Side-chain swaps in a minibinder against Pseudomonas 3-isopropylmalate dehydratase

The binder covers a surface of Pseudomonas 3-isopropylmalate dehydratase made up of a glycine-rich loop, a short helical turn, and the basic loop and strand that follow it. The binder has 74 residues, with one strand and three helices. All structures and changes in binding come from computation, not experiment.

Target sequence: MRAFIVSLSLLALAGCSSFQAKEASAVPPDRLLGYQQEDNGSARLEVERDLGFLGGGCMVAFKIDRQLAARIAVGEIASFHLPPGQHIVGIGADEKGEGLCSKARLLRELNVDLVAGQTAQFRILSDAQTGFDIKPAEQK

Starting binder: VLKYKLGPYEESPSEEEARRILRYLLELIKQLPPSEAEELRKYYEMAKKNPTYEYMASIEAVAKRRIRRLRRRQ

Predicted structure:
């Protein structure tokens, strides 16, 4: 009886969650829209988008201080230069996207404290039940 | 680091708009052979329960990409 219950629980956990690429591709320059110069500041920010079905055909708008900084596709990574201190990092709908990609009503934000000479790392992930999210990177 | 917050925009379309979009998505899925459509039907059923723009945009993007692949690349 317990083995049957455990099996059912395992099947329920096999949802449609995103996962990290083994080797992320750099966001190409035509989709890097700000914060690319070293004189922007001495802190660094890095964002990597998971692979997965949800949103796989759409780019995600990555915003720094509510300004578009990059349009990020699945499995892509980008780096940015920022002043140290308080910033807002977030994700939104891809306004230049095709079809419903531009009409998605996505807004997720984090306030972050960036430190001179350090790189803050973030991960864009998705889940079938909760949608897109952005979180500080966790250990692989 | 702060918790997530929702922006000032609606997260989901109105009930009427959601029905219209879902009908459109079903028509895209019907253009695929069963083997290509099966996974998308599962996501379509999830979107019926929670019709957010992001669910529906995902289904649209995948369906359109598969339709284009089957017809020929441009």

Each step applies its swaps to the parent, the best design so far. Swaps always name binder residues, and the residues they contact belong to the target.

Step 1 is L2F+E10R. In the binder's loops, Leu2 grazes target Leu110 and Asn111, and Glu10 rests on Arg105. What is modeled here appears to leave binding unaffected, so the parent stays. Phe2 reaches target Pro136 and Arg10 still lies against Arg105, suggesting that charge at position 10 matters little in this pose.

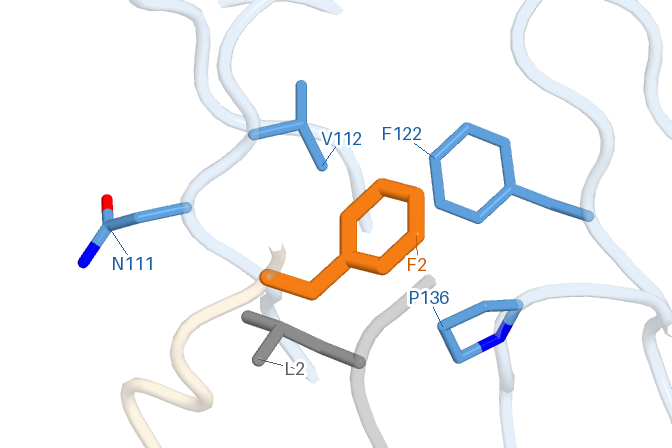
L2F near target Asn111 and Pro136, with the old binder overlaid on the new pose, the old side chain gray, the new orange and target residues blue. Here and below, any dashes link polar atoms that lie close in one sampled model; the text goes by what most predictions agree on, which may be fewer bonds.

Step 2 is K5W+E60M+V62F. The strand's Lys5 sits near the like charge of target Arg66. In helix 3, Glu60 touches Gly99 and hydrogen-bonds to the Leu100 backbone, while Val62 meets Phe53. For predicted binding, the combination is strongly detrimental. No reliable pose emerges, so the cause is uncertain, though methionine cannot replace a carboxylate's hydrogen bond.

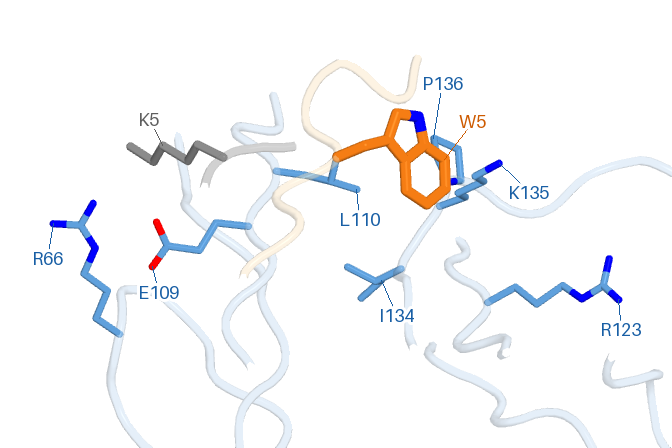
K5W overlaid on the earlier pose, near target Arg66, Glu109 and Leu110.

Step 3 is K3L+M56N. Lys3, in the strand, brushes target Glu109, and Met56, in helix 3, brushes Leu100. The variant is predicted to bind worse. Its placement is uncertain, and such marginal contacts do not explain the loss.

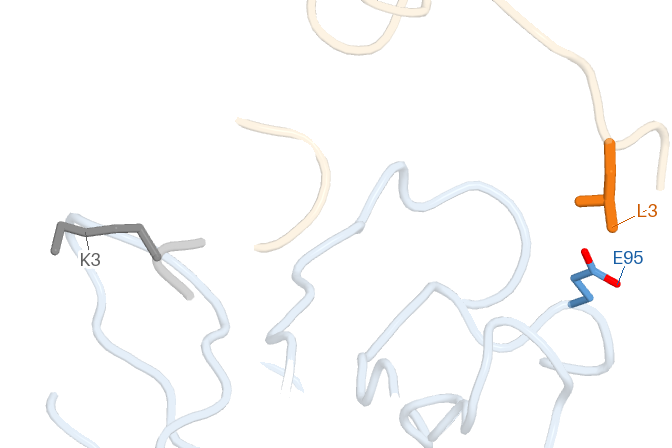
K3L overlaid on the earlier pose, with target Glu95.

Step 4 is P8R+Y53L. Pro8, in the loop after the strand, skims target Leu107, and Tyr53, in helix 3, lies across Lys103, Ala104 and Arg105. In the model, the pair appears to enhance binding, and it becomes the parent. Arg8 touches Leu107 and Arg108 only lightly, and Leu53 keeps just Arg105. Binder Glu10 gains a salt bridge to target Arg108, so the benefit may come indirectly from a repositioned loop.

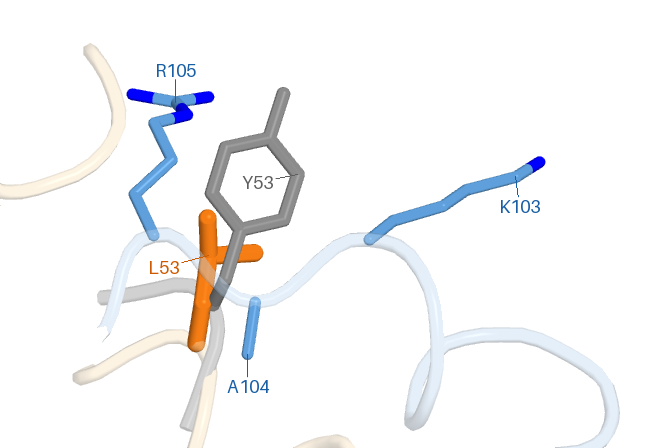
Y53L beside target Lys103, Ala104 and Arg105.

Step 5 is L2V+Y43R+E60K. Leu2 has no steady partner, Tyr43 in helix 2 covers target Phe53 and Leu54, and Glu60 bonds to the Leu100 backbone. For computed binding, these swaps are highly detrimental. The variant finds no dependable pose. Both replacements of Glu60 have now accompanied a large loss, implicating it without isolating it.

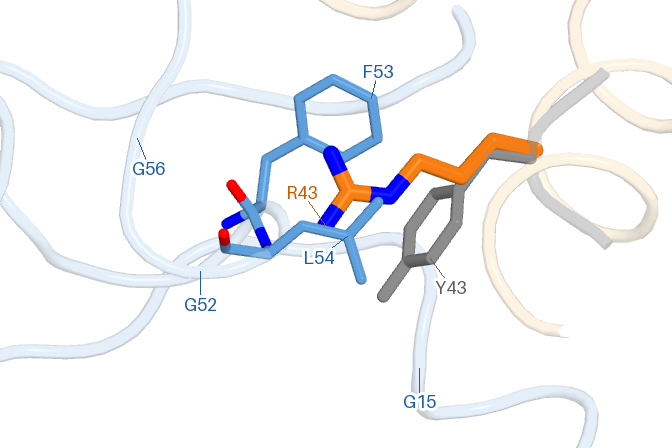
Y43R overlaid on the earlier pose, near target Phe53 and Leu54.

Step 6 is L6R+L40I+Y43R. The strand's Leu6 touches target Ile88 and Asn111 and pairs its backbone with Glu109. Leu40, in helix 2, meets Leu54, and Tyr43 covers both Phe53 and Leu54. The variant is expected to bind about as well, and the parent stays. Ile40 loses contact and Arg43 keeps only Leu54, but Arg6 forms a salt bridge with Asp133 and a hydrogen bond to the Ile134 backbone, perhaps compensating. Y43R alone therefore seems unlikely to explain step 5.

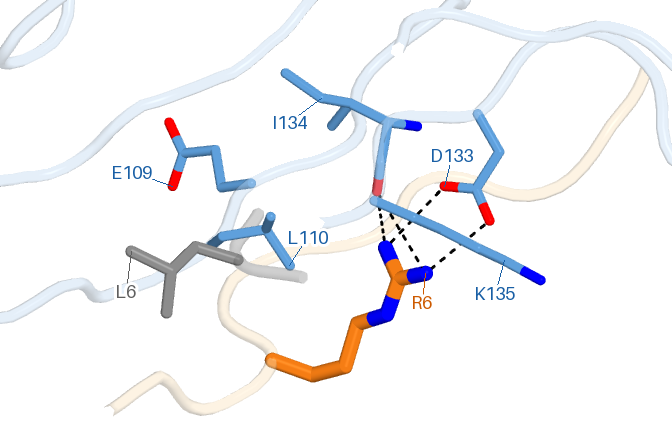
L6R near target Leu110, Asp133 and Ile134, with the old binder overlaid on the new pose.

Step 7 is Y9E+E39Q. The loop residue Tyr9 grazes target Leu107 and Arg108, and Glu39 in helix 2 leans on Leu54. As modeled, the swaps appear to leave binding unchanged and are not kept. Glu9 makes backbone hydrogen bonds with Leu107 and Arg108, while Gln39 loses contact, so gain and loss may cancel.

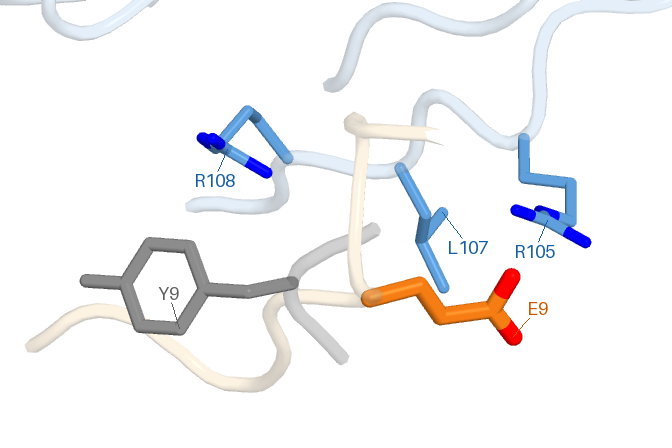
Y9E beside target Arg105, Leu107 and Arg108.

Step 8 is R8F+I21A. Arg8 lightly touches target Leu107 and Arg108, and Ile21 in helix 1 just reaches Leu100. For predicted binding, the pair is detrimental. Phe8 settles against Arg108, and Ala21 has no lasting partner. These contacts explain little, although shrinking Ile21 could loosen the binder's own core.

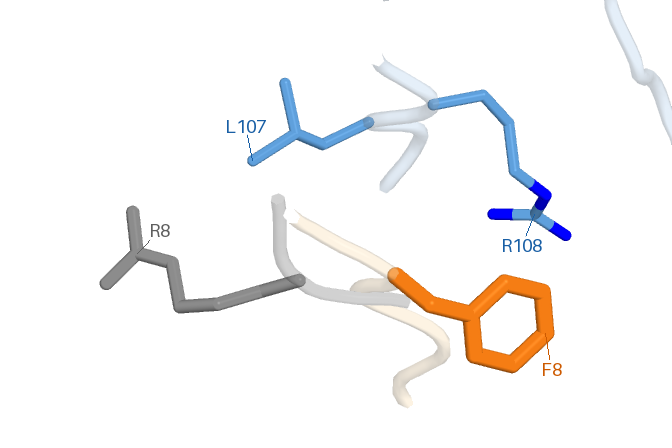
R8F beside target Leu107 and Arg108.

Step 9 is Y43F+Y55W. Tyr43 covers target Phe53 and Leu54, and Tyr55 in helix 3 touches Phe53 and Ala128. The variant is computed to bind about as well, leaving the parent in place. The new rings keep those partners, with Phe43 adding Cys16 and Trp55 adding Asp127. Binder Ser58 and Ile59 lose Phe53, however, so packing seems merely redistributed.

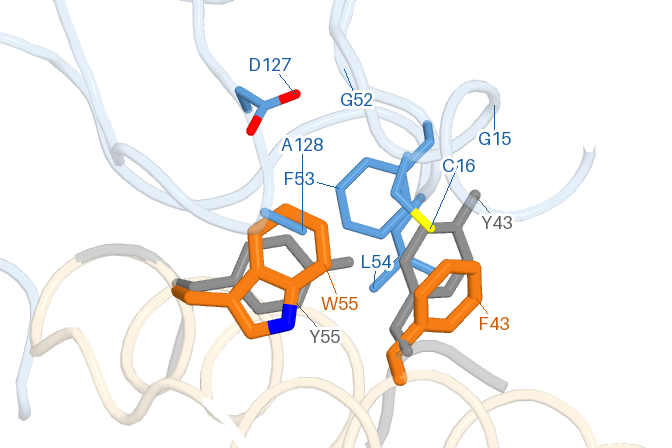
Y55W+Y43F near target Cys16, Phe53, Leu54, Asp127 and Ala128.

Step 10 is E10F+M46Y. Glu10 holds the salt bridge to target Arg108, and Met46 in helix 2 touches Cys16. What is modeled in this case appears to impair binding. Phe10 only skims Arg105, and Tyr46 shifts to Ala128. Losing the bridge, which was absent when E10R was tolerated, is a plausible cause.

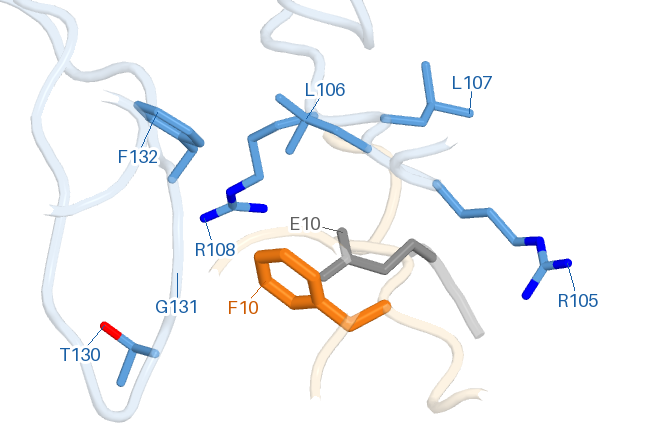
E10F near target Arg105 and Arg108.

Step 11 is L53D+S58H, both in helix 3. Leu53 rests on target Arg105, and Ser58 on Phe53. For predicted binding, the pair is beneficial, and it becomes the parent. Asp53 touches Ala104 and engages Arg105 through both a salt bridge and a hydrogen bond to its backbone. His58 fits against Leu54, Gly56, Gly57 and Phe132, bonding to the Gly57 backbone. Either could help: an acid complements arginine, and glycines leave their backbone accessible to a larger polar side chain.

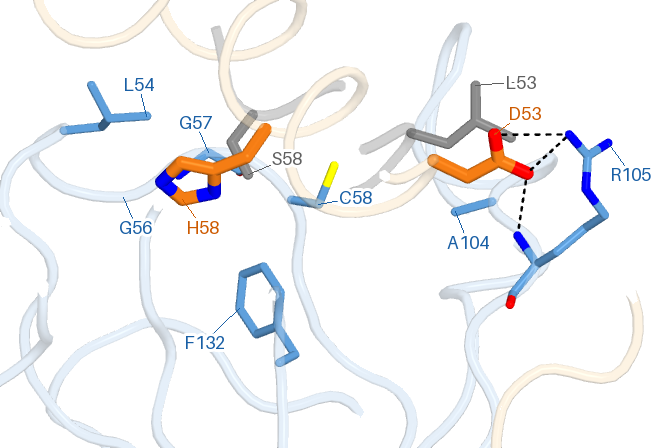
S58H+L53D near target Leu54, Gly57, Arg105 and Phe132.

Step 12 is Y9Q+N50Q+Y55M. Tyr9 now lies on target Arg105, Asn50 in the loop before helix 3 touches Gln129, and Tyr55 meets Asp127 and Ala128. The variant is predicted to bind far better and is carried forward. Gln9 moves to Leu107, Gln50 scarcely reaches Gln129, and Met55 turns to Phe53. Binder Met46 also meets Phe53, and Tyr43 gains a hydrogen bond to the Leu54 backbone, though His58 leaves Gly57. Flexible methionines may enclose the target's aromatic ring more snugly, but no swap can be credited alone.

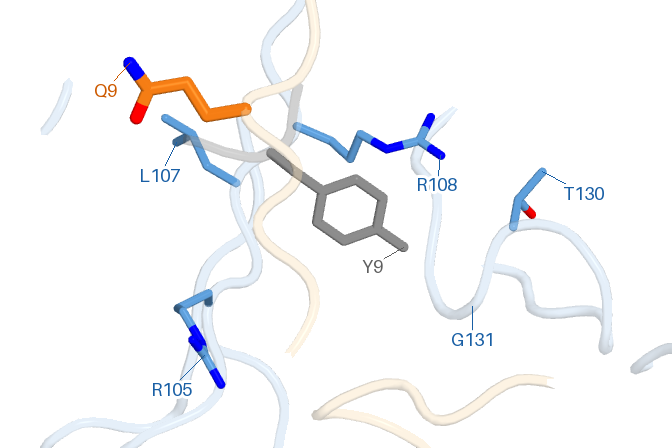
Y9Q near target Arg105, Leu107 and Arg108.

Step 13 is E38D+D53Q. Glu38 in helix 2 has no steady target contact, whereas Asp53 holds target Arg105. In the model, the pair appears to impair binding severely. Asp38 remains unengaged, and Gln53 keeps Ala104 and bonds to the Leu100 backbone but releases Arg105. The missing charge pair is the likeliest reason.

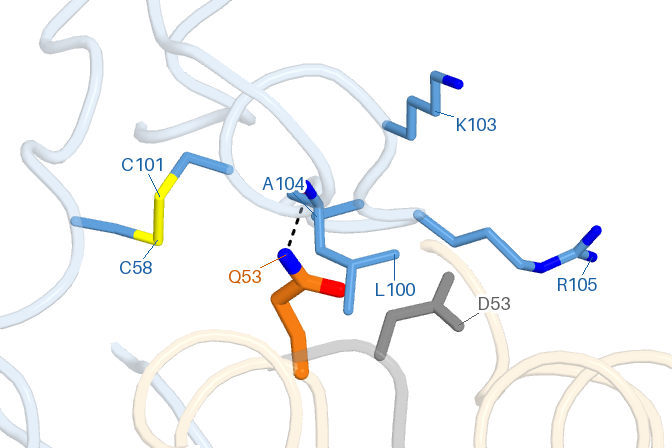
D53Q near target Leu100, Ala104 and Arg105.

Step 14 is E11D+Y43I. The loop residue Glu11 rests on target Arg105, while Tyr43 covers Phe53 and Leu54 and bonds to the latter's backbone. For computed binding, the pair is strongly detrimental. The shorter Asp11 hardly reaches Arg105, and Ile43 keeps its packing partners without the hydrogen bond. Binder Met46 also leaves Phe53, and Glu54 loses its bond to the Phe132 backbone, suggesting that the disturbance spreads.

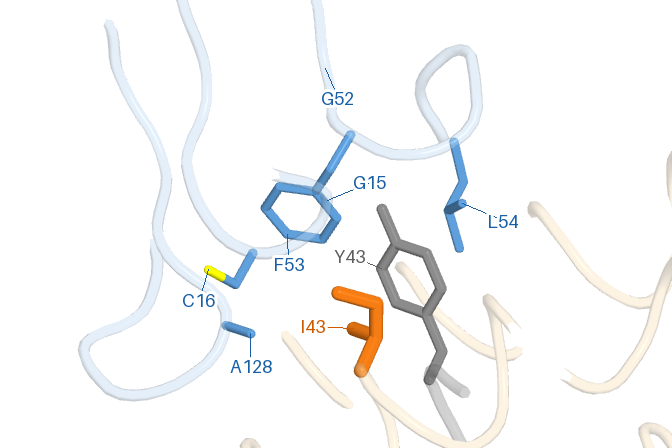
Y43I beside target Phe53 and Leu54.

Step 15 is V1A+Q9W. The terminal Val1 touches target Ala120 and pairs its backbone with Asp113, and Gln9 lies on Leu107. The variant is expected to bind worse. Ala1 only brushes Asp113, Trp9 only brushes Leu107, and binder Leu2 loses Pro136. The strand may be less securely held at both ends.

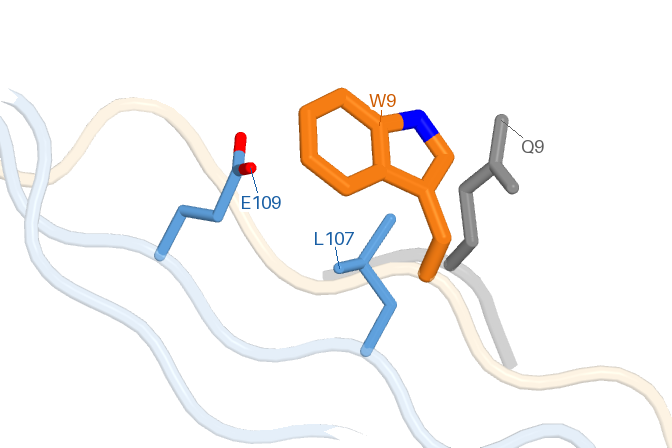
Q9W near target Leu107 and Glu109.

Step 16 is Y43F+A61Y. Tyr43 again covers target Phe53 and bonds to the Leu54 backbone, while Ala61 in helix 3 sits against Gly57. As modeled, the pair appears to impair binding greatly. Phe43 retains only packing on Leu54, and Tyr61 gains no partner beyond Gly57. The hydroxyl at 43 may matter more than in step 9, whose parent lacked that bond, or the ring at 61 may crowd the target loop.

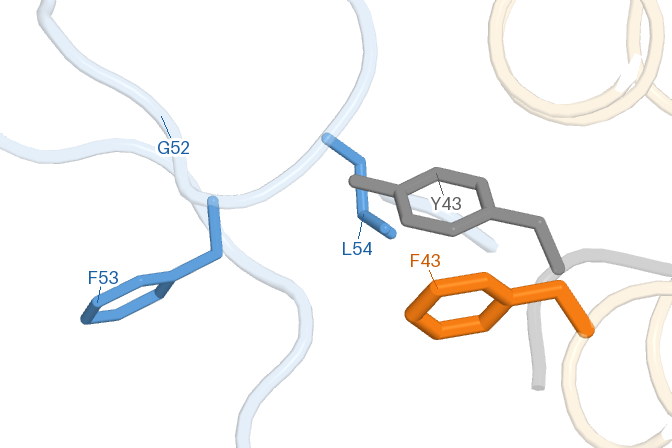
Y43F beside target Gly52, Phe53 and Leu54.

Step 17 is L2M+A57E+R68E. Leu2 touches target Leu110 and Pro136. In helix 3, Ala57 meets Leu100, and Arg68 forms a salt bridge with Glu98. For predicted binding, the combination is highly detrimental. Met2 contacts Ala120, Phe122 and Pro136, Glu57 presses a charge against nonpolar Cys58 and Leu100, and Glu68 loses its partner. The two new acids are the likelier causes.

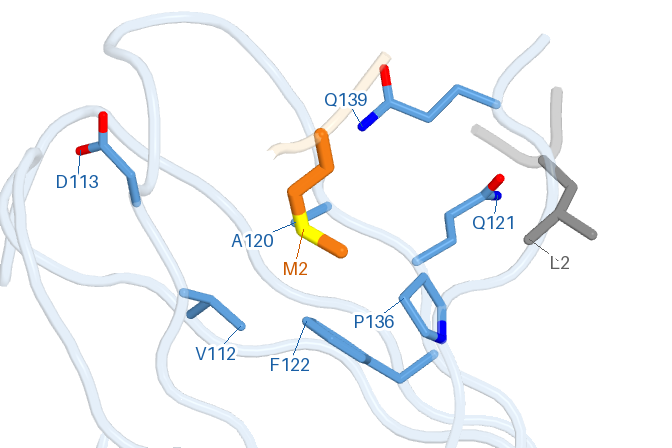
L2M near target Ala120, Phe122 and Pro136, with the old binder overlaid on the new pose.

Step 18 is L6P+H58S. Leu6 touches target Ile88 and Glu109 through Asn111, pairing its backbone with Glu109, and His58 rests on Leu54. The variant is computed to bind far worse. Pro6 loses steady contact, and Ser58 only grazes Phe53, Leu54 and Cys58. Proline lacks an amide hydrogen and probably disrupts the strand, unlike the arginine tolerated earlier, while serine may leave a gap.

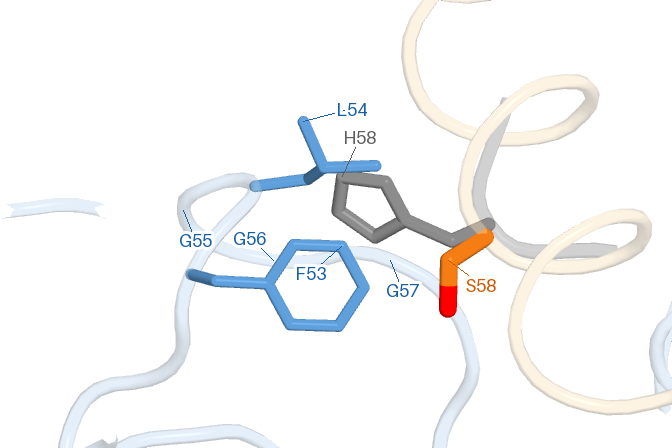
H58S beside target Phe53 through Gly57.

The best design is the step 12 variant, which differs from the start by P8R+Y9Q+N50Q+Y53D+Y55M+S58H. It is predicted to bind far better than the start, with a confidently modeled interface.

Final binder: VLKYKLGRQEESPSEEEARRILRYLLELIKQLPPSEAEELRKYYEMAKKQPTDEMMAHIEAVAKRRIRRLRRRQ

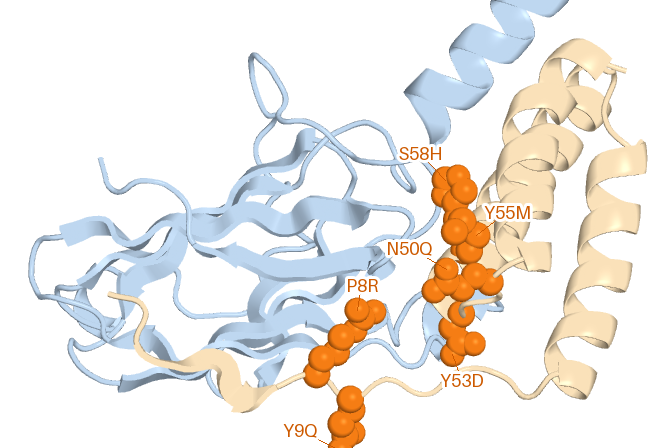
The final complex, with the target pale blue, the binder pale orange and side chains that differ from the start as orange spheres.

Against this target, the predictions favor a binder strand whose positions 1, 4 and 6 pair with the backbone of target Asp113, Asn111 and Glu109. They also favor complementary charges: binder Asp53 and Glu17 facing target Arg105, Glu10 facing Arg108, and Arg68 facing Glu98. Target Phe53 and Leu54 are best covered by binder Tyr43, Met46, Met55 and His58, while Glu54, Glu60 and Arg65 hydrogen-bond to the target backbone at Phe132, Leu100 and Gly56–Gly57, respectively. Positions 57 and 61 appear to suit small, nonpolar side chains.

Because swaps came in groups, these preferences remain inferences. The predictions argue against proline in the strand, removing the acids at 10, 53 or 60, reversing the charge at 68, placing a charge at 57 or a ring at 61, and replacing Tyr43 once its hydrogen bond has formed.